Side-chain substitutions in a nanobody against a phytocyanin domain

The target is a phytocyanin domain-containing protein from Pentapetalae, and this sequence may cover just one domain of it: MLHQGSRFSSLMMLYAIVSLPSLMLKSEGLEHIVGDSSGWELLTNYTNWTQGREFHVGDVLVFNYNSDQHNVMQVNSTAYKDCGRDNYISLFTKGNDSVIISEAGEHWFICGVDDHCENGQKLSINVAP

Its site is mostly loop, taking in stretches from S37 to N45 and N66 to H70, along with short helices around K81 and between D114 and K122.

The binder is a 123-residue nanobody, which starts as: QVQLQESGGGLVQAGGSLRLSCTASGRTFDIRVMGWFRQAPGKDREFVAAIRKSGRSIDNAGSVKGRFTISRDNAKNTVYLQMNSLKPEDTAVYYCAAVVRIGTSSLLPTNYWGQGTQVTVSS

Predicted complex (target, then binder):
């Protein structure tokens, strides 16, 4: 006969029942899928993609692409304009990259592969506080 | 001022093939990239494939892998999409797109779009 104290009440059973709610995502910012369903590629006009969107600190940019053919370089304004690859802030190569926007102001991204940036694979966003 | 005209769309049975063509006309001096998007009813437009002037291609992974082949004839300013093993889910309007540099500006290449050609794959 198991004689356990009855103080293991329905509260213990309640914890077992609700143990899965901790998997809920608690992200504070919006997720922006760059290029939407087309992702990060060579023929999309990303200036057009930004129209009508607001970006705020804490938001996330998601870059989806074939990592054999593209990358994501976070750069300064000069490298954005000139498609410079030698001086980058961050480099992402996984093919499904989430970039947290941690500061207000302008942020710049290019693809550093071949001539992709020169052909328009670049993104500039303006981030509100 | 570049015009893109698609052709080759139509109705085809599942498992069949189609070849889309898109010819650029107008000020086509430097067409750097050509390619294809598609948009199914009620869905967002999605990238299919692109090909650079050199002939190097950028393929969409996933749903069209191994079934679609992009090619380009620079002398004719024409891009092709060979679509094999077609499935009902390939039913969409297929749009030609091009990146063109007009003049000497290196900062802002111009993107042009065709009016689209319907591809319908019956089961």
């Amino acid at each position: 006969m198991l004689h356990q104290g009855s103080r293991f009440s329905s509260l213990m059973m309640l914890y077992a029942i609700v143990s899965l709610p901790s998997l809920m995502l608690k992200s504070e910012g919006l997720e922006h899928i760059v290029g939407d369903s087309s992702g990060w590629e060579l023929l999309t006009n990303y200036t057009n993609w930004t129209q009508g969107r607001e970006f705020h600190v804490g938001d996330v940019l998601v870059f989806n692409y074939n990592s054999d053919q593209h990358n994501v370089m976070q750069v300064n304004s000069t490298a954005y304009k000139d498609c410079g690859r030698d001086n980058y802030i961050s480099l992402f190569t996984k093919g499904n990259d989430s970039v947290i926007i941690s500061e207000a102001g302008e942020h710049w991204f290019i693809c550093g592969v071949d001539d992709h940036c020169e052909n328009g694979q670049k993104l500039s966003i303006n981030v509100a506080p | 001022q570049v015009q893109l005209q698609e052709s080759g769309g139509g109705l085809v049975q599942a498992g069949g093939s189609l070849r889309l063509s898109c010819t650029a006309s107008g000020r086509t001096f430097d067409i750097r990239v050509m390619g294809w998007f598609r948009q199914a009813p009620g869905k967002d437009r999605e990238f299919v494939a692109a090909i650079r002037k050199s002939g190097r291609s950028i393929d969409n992974a996933g749903s069209v892998k191994g079934r679609f082949t992009i090619s380009r004839d620079n002398a004719k300013n024409t891009v092709y999409l060979q679509m094999n093993s077609l499935k009902p889910e390939d039913t969409a309007v297929y749009y030609c797109a091009a990146v063109v540099r007009i003049g000497t500006s290196s900062l802002l290449p111009t993107n042009y779009w065709g009016q689209g050609t319907q591809v319908t794959v019956s089961s």

Numbering is sequential along each chain and follows no antibody scheme. All structures and binding outcomes here are computed, and none is measured. Each variant is built on and compared with the template, the best design up to that point.

Q: What does L107D do in the binder's CDR3?

A: Predicted binding is about unchanged, so the template stays. Leucine rests against the target's K81, while aspartate finds no lasting partner despite its complementary charge. This contact seems to contribute little.

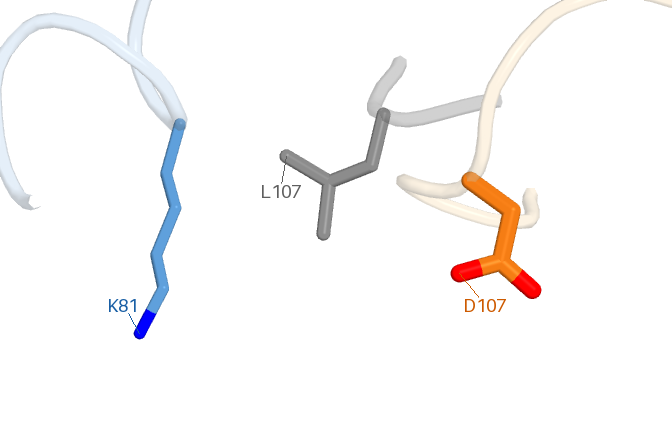
L107D near the target's K81, with the old side chain gray, the new one orange and target residues blue. Here and below, any dashes link polar atoms that lie close in one sampled model; the description keeps to bonds found in a majority of the models.

Q: How does R32A+I58V, in CDR1 and CDR2, fare?

A: This variant is a far better predicted binder and becomes the template. Alanine gives up arginine's salt bridge to the target's D115 and hydrogen bond to N119. Valine touches the target's L42, Q69 and H70, where isoleucine reached only Q69. Meanwhile, the binder's R101 gains contact with the target's E118 and a hydrogen bond to N119. Smaller side chains may let the surfaces settle together, but neither substitution can be credited alone.

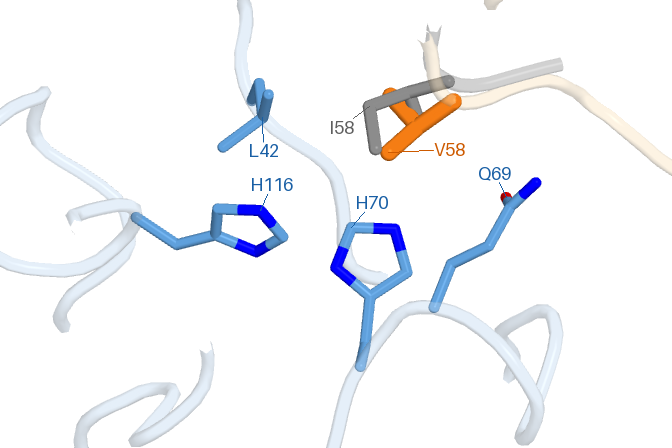
I58V with the target's L42, Q69, H70 and H116.

Q: What follows from N111Q in CDR3?

A: It is computed to be unfavorable and is dropped. Both amides hydrogen-bond to the backbone of the target's L43, but with glutamine the binder's F47 and A97 lose contact with that leucine. The extra methylene may preserve the bond at the expense of nearby packing.

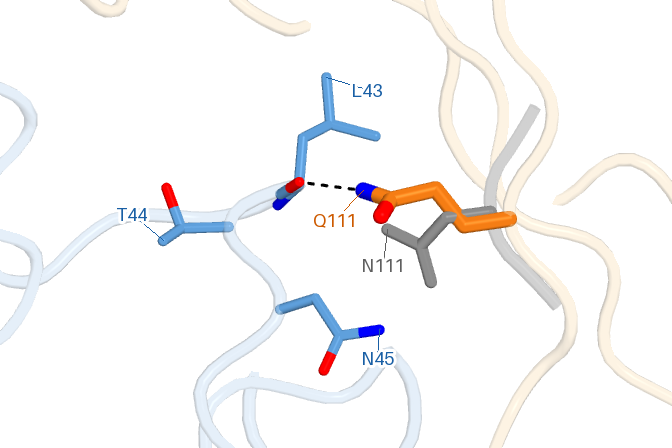
N111Q with the target's L43, T44 and N45.

Q: What is the effect of A50L in CDR2?

A: The variant is far inferior by the score and is discarded. Alanine's methyl group lies against the target's L43, and with leucine the complex cannot be placed reliably. There is probably too little room for the larger side chain.

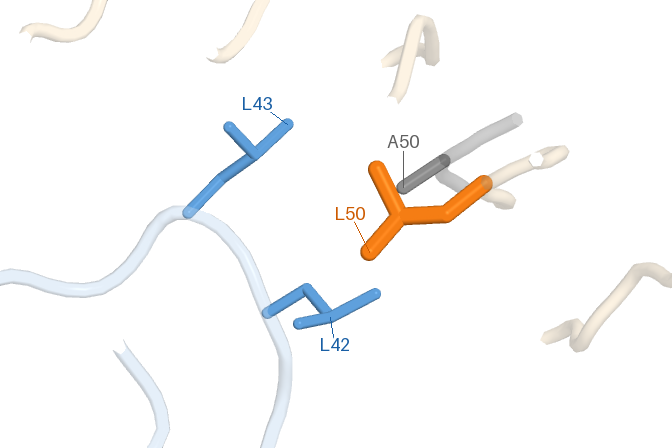
A50L with the target's L42 and L43.

Q: How does K53R, also in CDR2, compare?

A: It is computed to be neutral, leaving the template in place. Neither side chain keeps hold of the target, which fits an uneventful exchange of one positive residue for another.

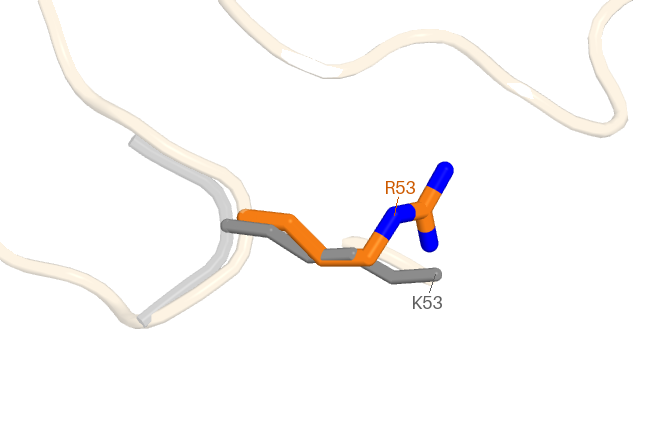
K53R, with no target residue near enough to be drawn.

Q: What happens with D59R+R101G, in CDR2 and CDR3?

A: The pair is computed to be strongly unfavorable and is not kept. In the template, D59 hydrogen-bonds to the target's N66 and Q69, while R101 forms a salt bridge with D115, touches E118 and hydrogen-bonds to N119. The variant has no dependable modelled arrangement, and this comparison cannot divide the blame.

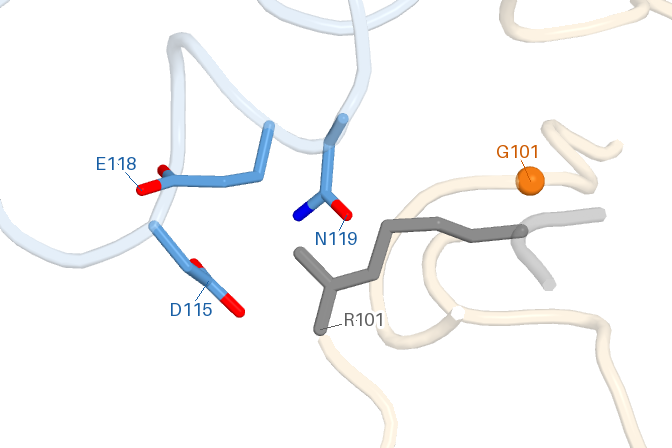
R101G with the target's D115, E118 and N119, the variant overlaid on the earlier design's pose.

Q: And R101G alone?

A: It gives a poorer predicted binder, so arginine stays. Glycine loses the contacts with the target's D115, E118 and N119, an acidic, polar patch that plausibly suits a long, positive side chain. The loss is smaller than the pair's, suggesting that D59R does additional harm there.

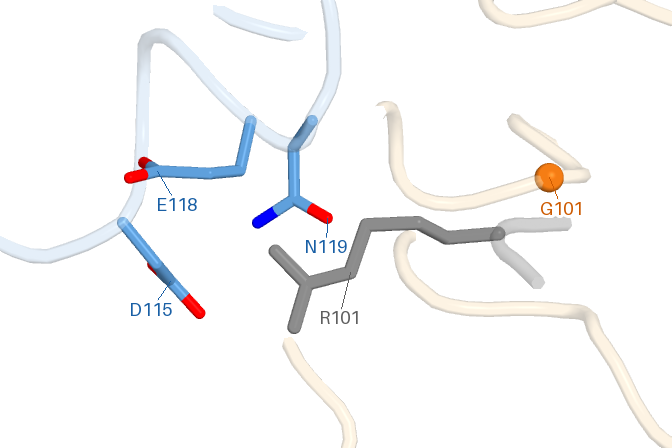
R101G with the target's D115, E118 and N119.

Q: What does V99N do in CDR3?

A: This substitution is far inferior by the score and is set aside. Asparagine keeps valine's contact with the target's L43 and adds a hydrogen bond to the backbone of N119, while the binder's A97 loses touch with L43. One bond may not repay the cost of shielding a short polar side chain from water.

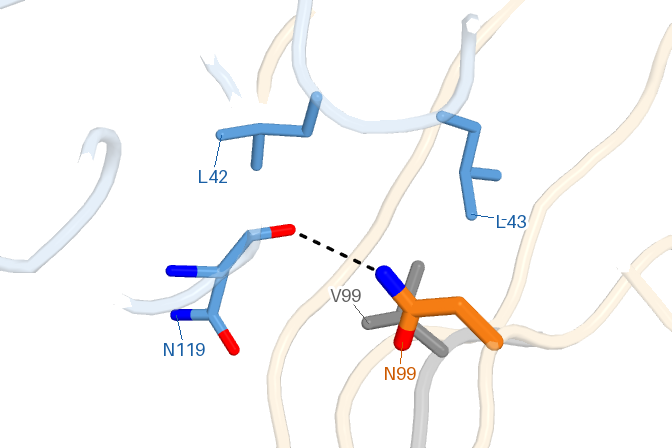
V99N with the target's L42, L43 and N119.

Q: How does A50S+P109D, in CDR2 and CDR3, fare?

A: The result is a much poorer predicted binder, and the template stands. Serine still meets the target's L43, but aspartate only grazes N119 and G120, which proline lay against. The binder's V58 also loses the target's L42 and Q69. A hydroxyl beside leucine or a carboxylate near an acidic patch could each be costly, and their effects cannot be separated.

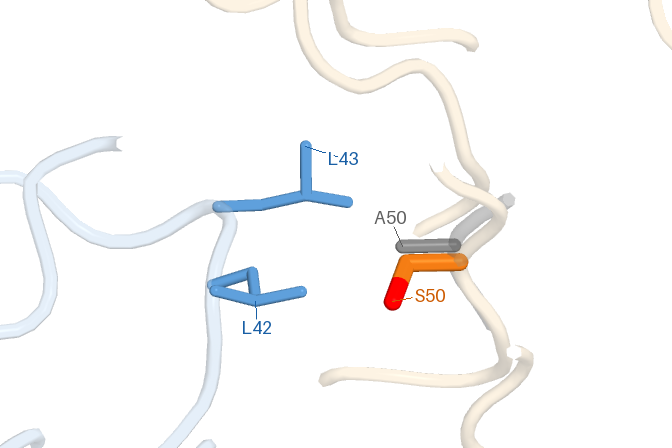
A50S with the target's L42 and L43.

Q: What about P109F on the same template?

A: It is computed to be favorable and is carried forward. Phenylalanine keeps proline's contacts with the target's N119 and G120 and adds a backbone hydrogen bond to N45. A larger nonpolar side chain may cover this surface better, and replacing proline also frees the backbone.

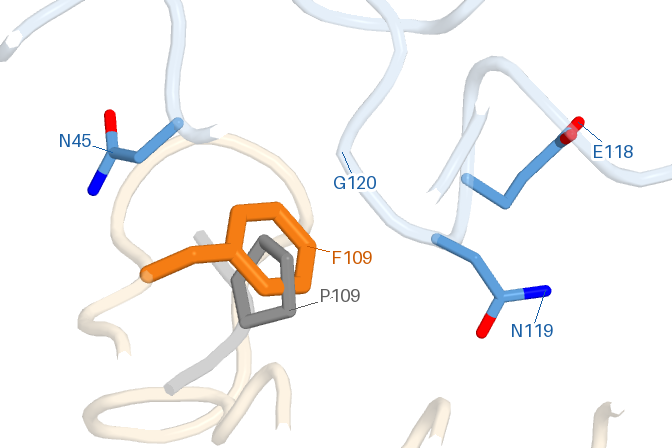
P109F with the target's N45, E118, N119 and G120.

Q: What does L107D do with F109 present?

A: Again the score is about level, and leucine is retained. Leucine now lies against the target's Y80 and K81, whereas aspartate only brushes K81 and K122. The two nearby lysines bring no evident reward for a negative charge.

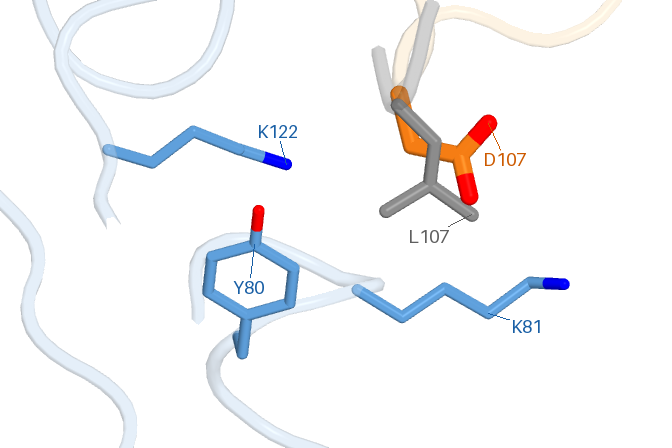
L107D with the target's Y80, K81 and K122.

Q: How does R56H+R101K, in CDR2 and CDR3, compare?

A: It is a comparable predicted binder and is not adopted. Histidine loses R56's salt bridge to the target's D114. Lysine hardly reaches the target's E118, where R101 hydrogen-bonds to that residue's backbone and to N119. The contacts do not explain why this costs so little, though lysine, unlike glycine, preserves the positive charge.

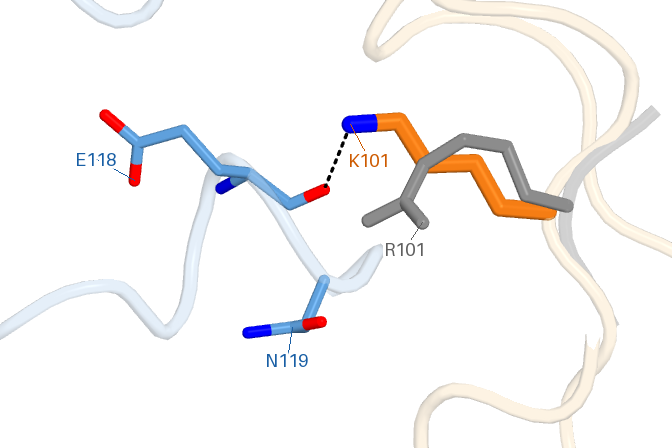
R101K with the target's E118 and N119.

Q: What is the effect of F109L in CDR3?

A: The substitution is computed to be neutral, so phenylalanine remains. Leucine keeps contact with the target's N119 but loses G120 and the backbone bond to N45. Neither that bond nor an aromatic ring seems essential, and nonpolar bulk may be enough.

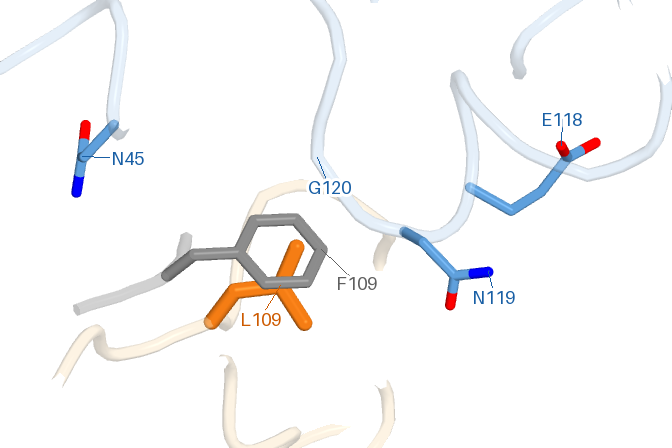
F109L with the target's N45, E118, N119 and G120.

Q: How does A50L fare on the template carrying F109?

A: It is again computed to be strongly unfavorable and is dropped. Alanine sits against the target's L43, while the leucine variant yields no trustworthy complex. The repeat supports the inference that space here is tight.

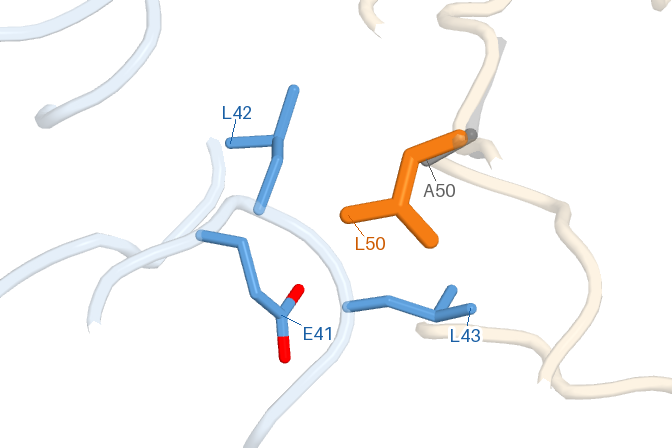
A50L with the target's E41, L42 and L43, the variant overlaid on the earlier design's pose.

Q: What does V99K do in CDR3?

A: It is superior by the score and becomes the template. Valine touches only the target's L43. Lysine keeps that contact, adds G120, and hydrogen-bonds to the backbones of L42, T44, N119 and G120. Its hydrocarbon stem can stand in for valine while its amino group reaches carbonyls on two target loops. That may explain the contrast with the shorter asparagine, although the two are tested on different templates.

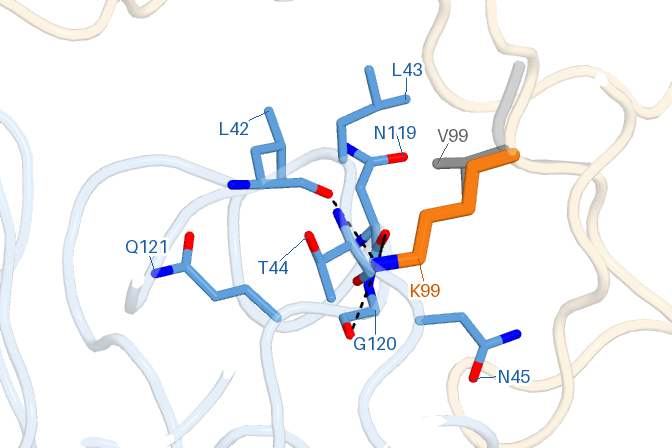
V99K with the target's L42, L43, T44, N45, N119, G120 and Q121.

The best design overall carries R32A+I58V+V99K+P109F. It is a far better predicted binder than the start, and its interface is modelled with confidence: QVQLQESGGGLVQAGGSLRLSCTASGRTFDIAVMGWFRQAPGKDREFVAAIRKSGRSVDNAGSVKGRFTISRDNAKNTVYLQMNSLKPEDTAVYYCAAKVRIGTSSLLFTNYWGQGTQVTVSS

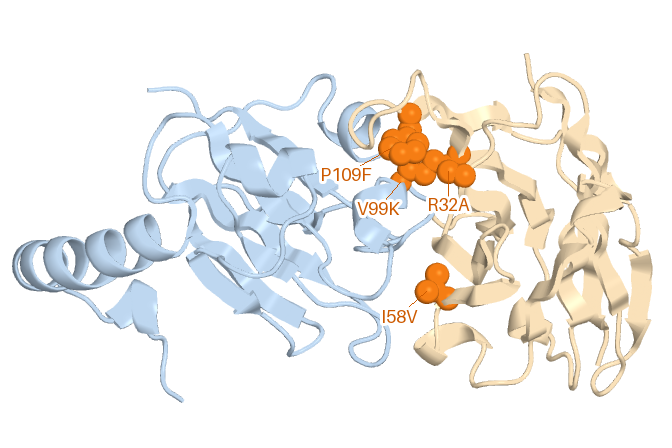
The whole final complex, with the target pale blue, the binder pale orange and side chains that differ from the start as orange spheres.

For this target, the predictions favor a close, largely nonpolar fit around its L42 and L43, supplied by the binder's V33, F37, F47, A50, V58 and A97. Binder position 50 does best as alanine, and 111 as asparagine, bonded to the target's backbone. Position 99 favors a lysine long enough to bridge two target loops, and 109 a sizable hydrophobic residue against the target's N119. A32 and V58 are favored as a pair.

Around this core, the predictions support keeping the binder's D59 against the target's N66 and Q69, and a long, positive side chain at 101. The binder's R52 forms salt bridges with the target's D114 and D115, though its importance is untested. Binder positions 53 and 107 tolerate the changes tried, as does 56 alongside R101K. The changes to avoid are leucine at 50, asparagine at 99, glycine at 101, glutamine at 111, and the pairs A50S+P109D and D59R+R101G.